# Fitting a helical minibinder to NifU

A binder for this site on the bacterial nitrogen fixation protein NifU must cover greasy side chains while accommodating the charged and hydrogen-bonding groups among them, on a surface built from helices, strands and loops.

Target: METVSATDTKENVRAMLSESGYSDTAIDYYIKQPNMGSLADANQISELTGQCGDTMKVYLKMTDNIIEDAKIQVLGCPGAISAAMVAMEMIKGMTIKEARKITDRDIFRRLVEIPDQKQHCIRLAVKTMNKAFDEISPL

Starting binder, with three helices: SEEEERREQILQQLNSILFAIAEVLSQDIEKALELFDEAKEEFKDLVSEEEFDEAEERALKYLERKREKNQ

The two are predicted to dock like this:
Amino acid sequence: METVSATDTKENVRAMLSESGYSDTAIDYYIKQPNMGSLADANQISELTGQCGDTMKVYLKMTDNIIEDAKIQVLGCPGAISAAMVAMEMIKGMTIKEARKITDRDIFRRLVEIPDQKQHCIRLAVKTMNKAFDEISPL
Amino acid sequence: SEEEERREQILQQLNSILFAIAEVLSQDIEKALELFDEAKEEFKDLVSEEEFDEAEERALKYLERKREKNQ
Repeated sequence: METVSATDTKENVRAMLSESGYSDTAIDYYIKQPNMGSLADANQISELTGQCGDTMKVYLKMTDNIIEDAKIQVLGCPGAISAAMVAMEMIKGMTIKEARKITDRDIFRRLVEIPDQKQHCIRLAVKTMNKAFDEISPL
Repeated sequence: SEEEERREQILQQLNSILFAIAEVLSQDIEKALELFDEAKEEFKDLVSEEEFDEAEERALKYLERKREKNQ
């Protein structure tokens, strides 16, 4: 990401998101997108589309009971991208049992602040990863 | 390859930037289009004109959905 020369546009986007109520932490996740993408060796793939049309497709590499790696493709708003990045960061190294305990509030704390009207993006990220967990290990 | 991976990252970054503009400026289309034009200049040597036009079209459709829901 840092090798792409689009600095003026990125600074405009940061300023606009900050004025809209996104924390610097949430904006950093949105700009850097550390967990965006797919995994060629994923053994679990699940997808959800939210009411706003945001789409999340999660890719998990499971070994035994551990989530060894996680990536997610997101087409959607900055809130959806930021929430998905945090969700994937949190679940790496967890068991499914541990990962199922992650709540919307846990993700929000990591983001620090996003606009109130974007809180549903956090829910979509939680629902998407829980869908993947249900497909691996039904309750 | 590393080259294909780098191109995917550039395209994802372009998509993300245009969607952020569309979301924040959904009620100010003239300003949104100005920023799309600025992005076009900054990405002109990084993506093809077709790749940019496709990303812009997706962001404009997203912008229209946001305007309809707010009306």

No binder here has been made or assayed, so every structure and binding effect is a prediction. Substitutions are always in the binder, and each mutant is built on and compared with the running best.

## K66E

Problem: What does reversing a charge on helix 3 with K66E do?

Solution: Predicted binding is improved. K66 sits near the like-charged target K118, whereas E66 forms a salt bridge with it. Trading repulsion for attraction probably explains the gain, although binder K69 now lies near K118. This mutant becomes the running best.

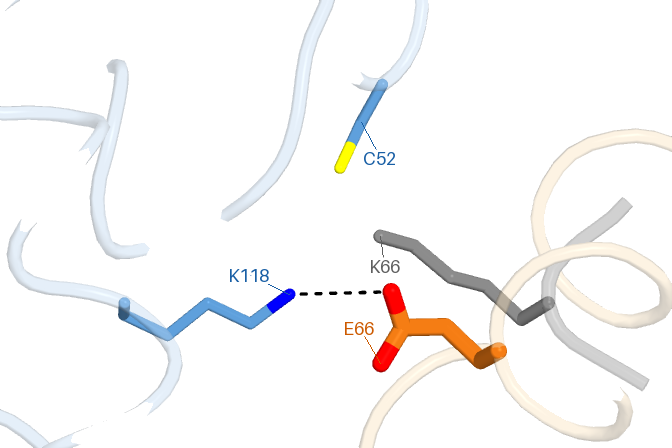
K66E near target C52 and K118, with the old side chain gray, the new one orange and target residues blue. Throughout, dashed lines are the polar contacts of just the one model drawn; a bond that most other predictions lack is treated as absent in the text.

## E23L and L46H

Problem: How does E23L on helix 1 fare with L46H on helix 2?

Solution: Computed binding goes down sharply, and no reliable bound arrangement emerges. E23 hydrogen-bonds to target Y22 and forms a salt bridge with K118, neither of which leucine can do. L46 only grazes target S5, so E23L is the likelier cause, though it is not tested alone.

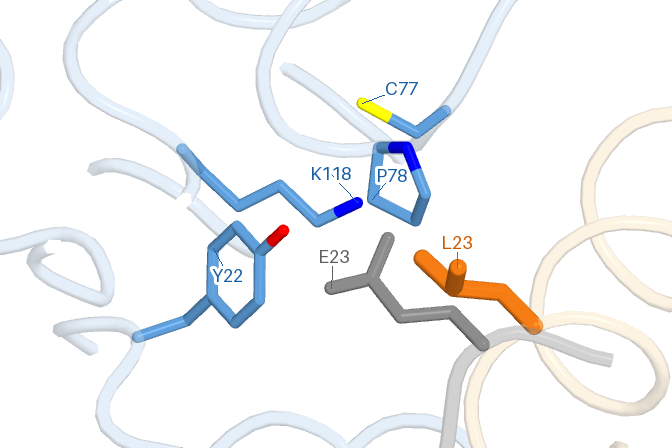
E23L with target Y22, C77, P78 and K118.

## R6K

Problem: Does R6K, on helix 1, matter?

Solution: Predicted binding is essentially unchanged. R6 skims target E2 and T3, and lysine makes no lasting contact, suggesting a peripheral position. R6 stays.

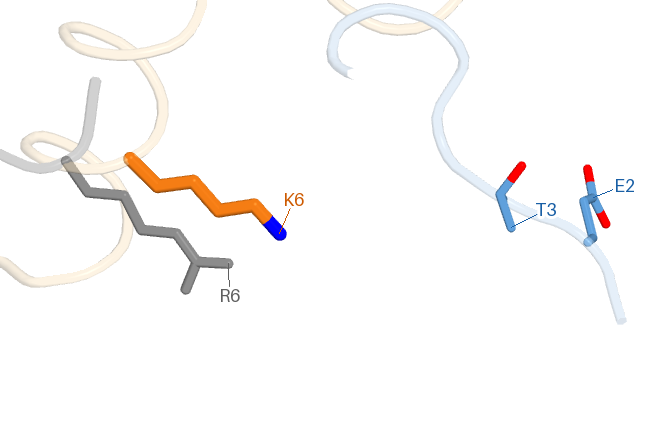
R6K with target E2 and T3.

## E38S and K69M

Problem: What follows from E38S on helix 2 plus K69M on helix 3?

Solution: Predicted binding is greatly improved. M69 removes a positive charge near target K118 and lays a flexible, nonpolar chain against C52 and H120. S38 brushes target T9, where glutamate had no stable contact. Helix 1 also trades contacts, with F19 reaching target C77. Methionine offers the clearer explanation, but the credit cannot be divided. Both substitutions join the running best.

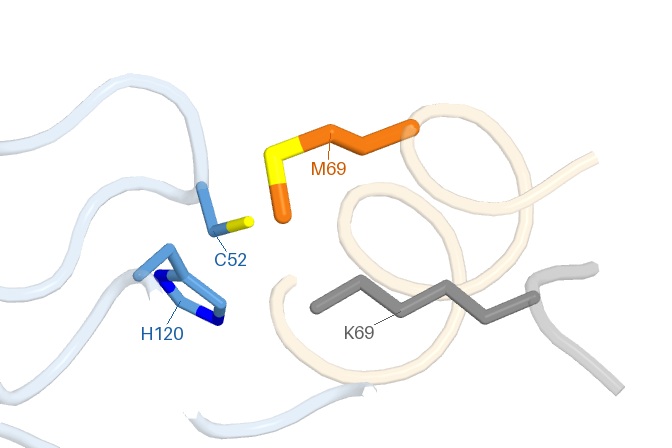
K69M with target C52 and H120, the old binder overlaid on the new pose.

## F19Y

Problem: What does adding a hydroxyl on helix 1 through F19Y achieve?

Solution: The substitution is predicted to be tolerated, without a gain. Both rings rest on target L75, G76 and C77, and the hydroxyl finds no hydrogen bond there. F19 stays.

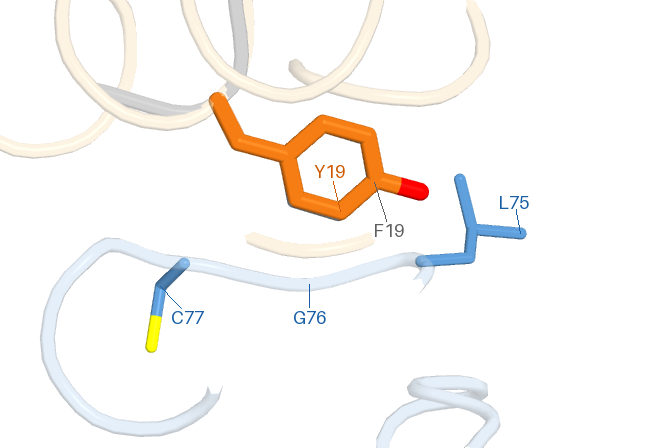
F19Y with target L75, G76 and C77.

## R65W

Problem: How does R65W, a bulky ring on helix 3, perform?

Solution: Computed binding goes down. Both side chains lie against target C52, but neighboring binder E66 loses its own contact with C52. The rigid ring may crowd this spot, and R65 is retained.

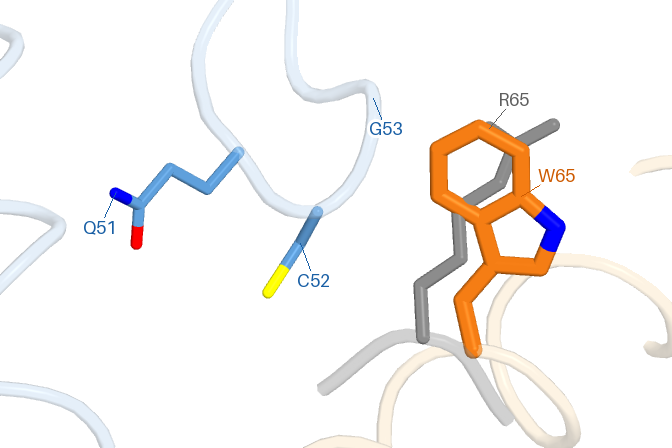
R65W with target Q51, C52 and G53.

## E42N

Problem: What happens when E42N removes a charge from helix 2?

Solution: Predicted binding holds steady. E42 touches target A6 and hydrogen-bonds to T9, including its backbone. N42 touches S5 and keeps a hydrogen bond to T9, so the charge appears dispensable. The running best keeps E42.

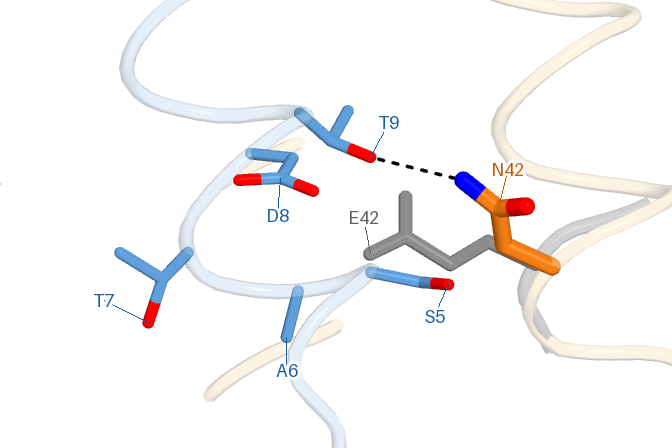
E42N with target S5, A6 and T9.

## E23D and N70F

Problem: What results from shortening E23 with E23D while adding N70F on helix 3?

Solution: The pair is predicted to be severely damaging. D23 keeps the salt bridge to target K118 but loses Y22, lying against C77 and P78 instead. F70 gives up asparagine's contact with target Q117. Either loss could matter, and the salt bridge does not rescue the pair.

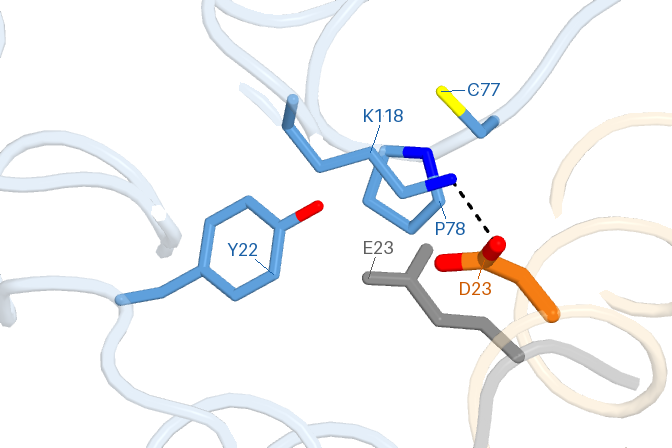
E23D with target Y22, C77, P78 and K118.

## L35V and Y62R

Problem: How do L35V on helix 2 and Y62R on helix 3 work together?

Solution: They are strongly disfavored by the calculation. Y62 covers target C52, D54 and C77. Arginine exchanges that packing for a salt bridge to D54 and brings positive charge near K118, plausibly a poor trade. V35 makes even less of leucine's faint target contact and may also contribute.

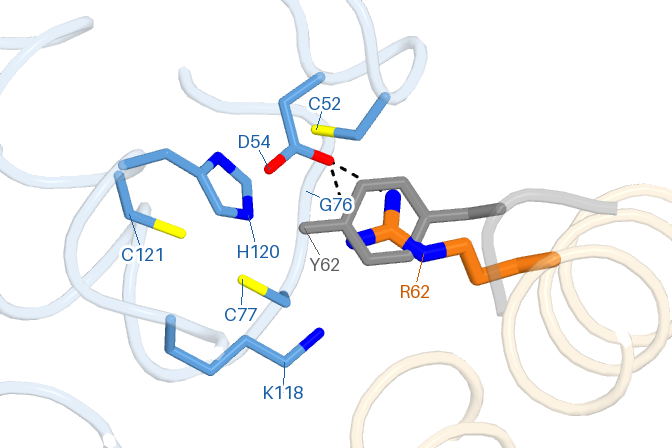
Y62R with target C52, D54, C77 and K118.

## Q13Y

Problem: What does a larger side chain on helix 1, Q13Y, bring?

Solution: Predicted binding is greatly reduced. Q13 only grazes target A6, while tyrosine hydrogen-bonds to the A6 backbone and leans on K10. However, binder I17 loses K10, and binder Q27 loses its hydrogen bonds to target M16 and S20. The ring may shift the helix, outweighing its local gains.

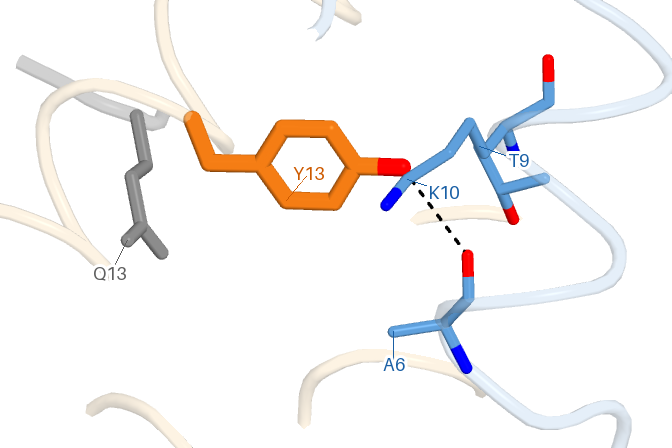
Q13Y with target A6, T9 and K10.

## Q27V

Problem: What is the effect of Q27V, a polar-to-nonpolar substitution on helix 1?

Solution: It is predicted to be advantageous. Q27 touches target M16 and hydrogen-bonds to its backbone and to S20. Valine gives up those bonds but nestles against M16 and E19, while binder V24 reaches target L17. Nonpolar packing seems worth more here than exposed hydrogen bonds. V27 enters the running best.

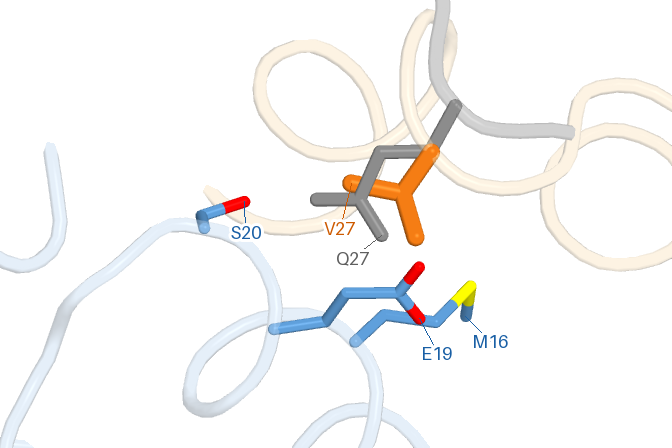
Q27V with target M16, E19 and S20.

## F19Y with V27 in place

Problem: How does F19Y behave in this new background?

Solution: Predicted binding is unchanged in effect. Tyrosine again covers target L75, G76 and C77 as phenylalanine does, and is not adopted.

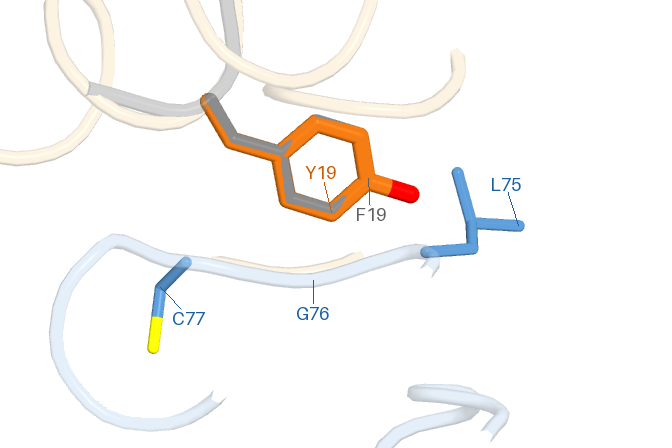
F19Y with target L75, G76 and C77.

## E42D

Problem: What does shortening the helix 2 acid with E42D do?

Solution: Computed binding hardly moves, so E42 remains. Glutamate touches target V4 and S5 and hydrogen-bonds to T9 and the backbone of S5 and A6. Aspartate merely brushes V4 and T9. Those bonds may be worth little because water can replace them.

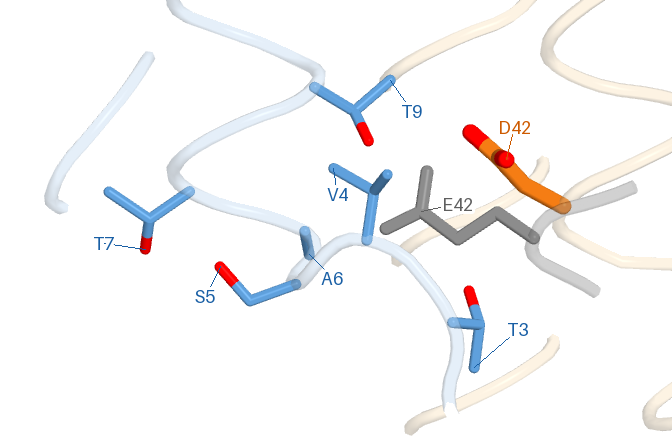
E42D with target V4, S5, A6 and T9.

## E23I and N70S

Problem: How does E23I fare alongside N70S?

Solution: Predicted binding is reduced steeply. I23 settles against target C77 and P78, abandoning Y22 and K118. S70 loses target Q117, and binder E66 loses a hydrogen bond to H120. As with every E23 mutant so far, the Y22 bond is absent, but a second substitution obscures the cause.

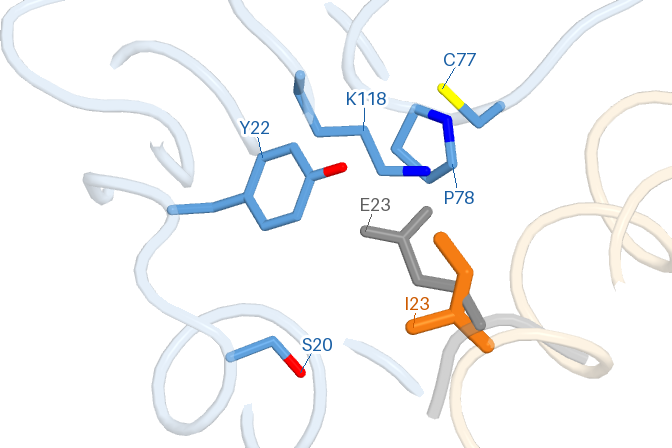
E23I with target Y22, C77, P78 and K118.

## F19Y and E42D

Problem: What comes of combining F19Y with E42D?

Solution: The combination is predicted to be tolerated, like each substitution alone. Y19 preserves the packing against target L75, G76 and C77, while D42 keeps only a contact with S5. Neither is carried forward.

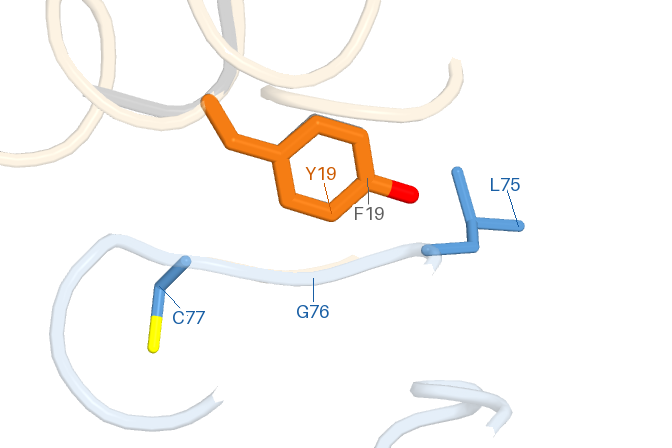
F19Y with target L75, G76 and C77.

## A20G

Problem: What happens when A20G removes a methyl group from helix 1?

Solution: Predicted binding stays about level. Alanine fits against target Y30 and P78, whereas glycine only skims them and V13. Binder E23 gains contacts with target L17 and P78, perhaps compensating. A20 is kept.

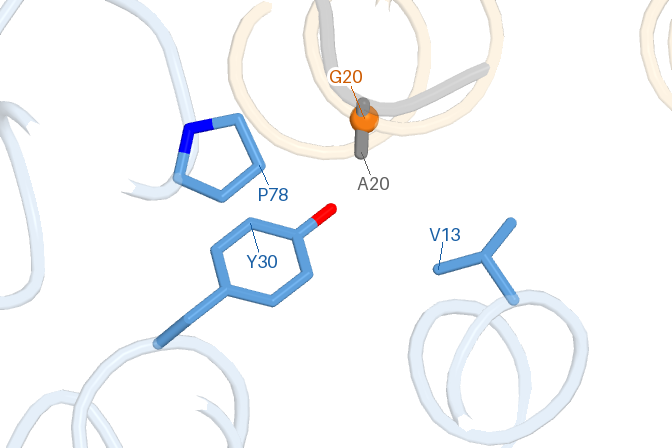
A20G with target V13, Y30 and P78.

## The resulting design

The best design overall carries Q27V, E38S, K66E and K69M. Its predicted binding is greatly improved over the start, and its interface is modelled with confidence.

Final binder: SEEEERREQILQQLNSILFAIAEVLSVDIEKALELFDSAKEEFKDLVSEEEFDEAEERALKYLEREREMNQ

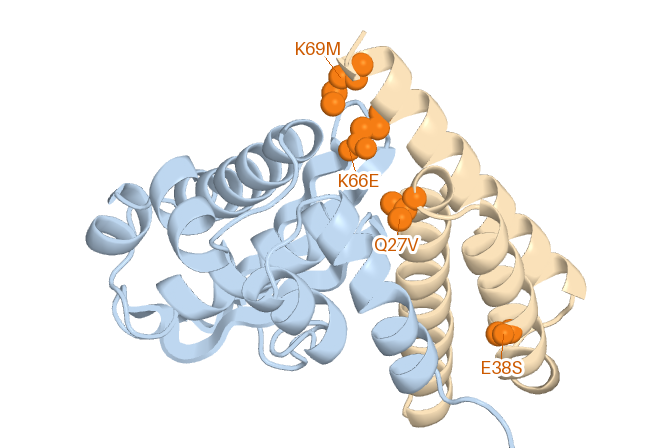
The final complex, with the target pale blue, the binder pale orange and side chains that differ from the start as orange spheres.

## What NifU wants from a binder

On helix 1, the predictions favor an aromatic ring at 19 over target L75 to C77, and nonpolar V24 and V27 against target M16. Position 20 accepts either small residue tried. E23, reaching target Y22 and K118, looks worth preserving, although it was never changed alone.

On helix 3, they favor an acid at 66 facing target K118, with Y62, R65 and M69 gathered around target C52 and N70 against Q117. The evidence for Y62, M69 and N70 comes from paired substitutions, as does that for S38 on helix 2. Positions 6 and 42 tolerate the polar alternatives tried.

The calculations argue against bulky rings at 13 and 65 and against positive charge near target K118. A new hydrogen bond or salt bridge is no guarantee of better predicted binding when existing packing is lost.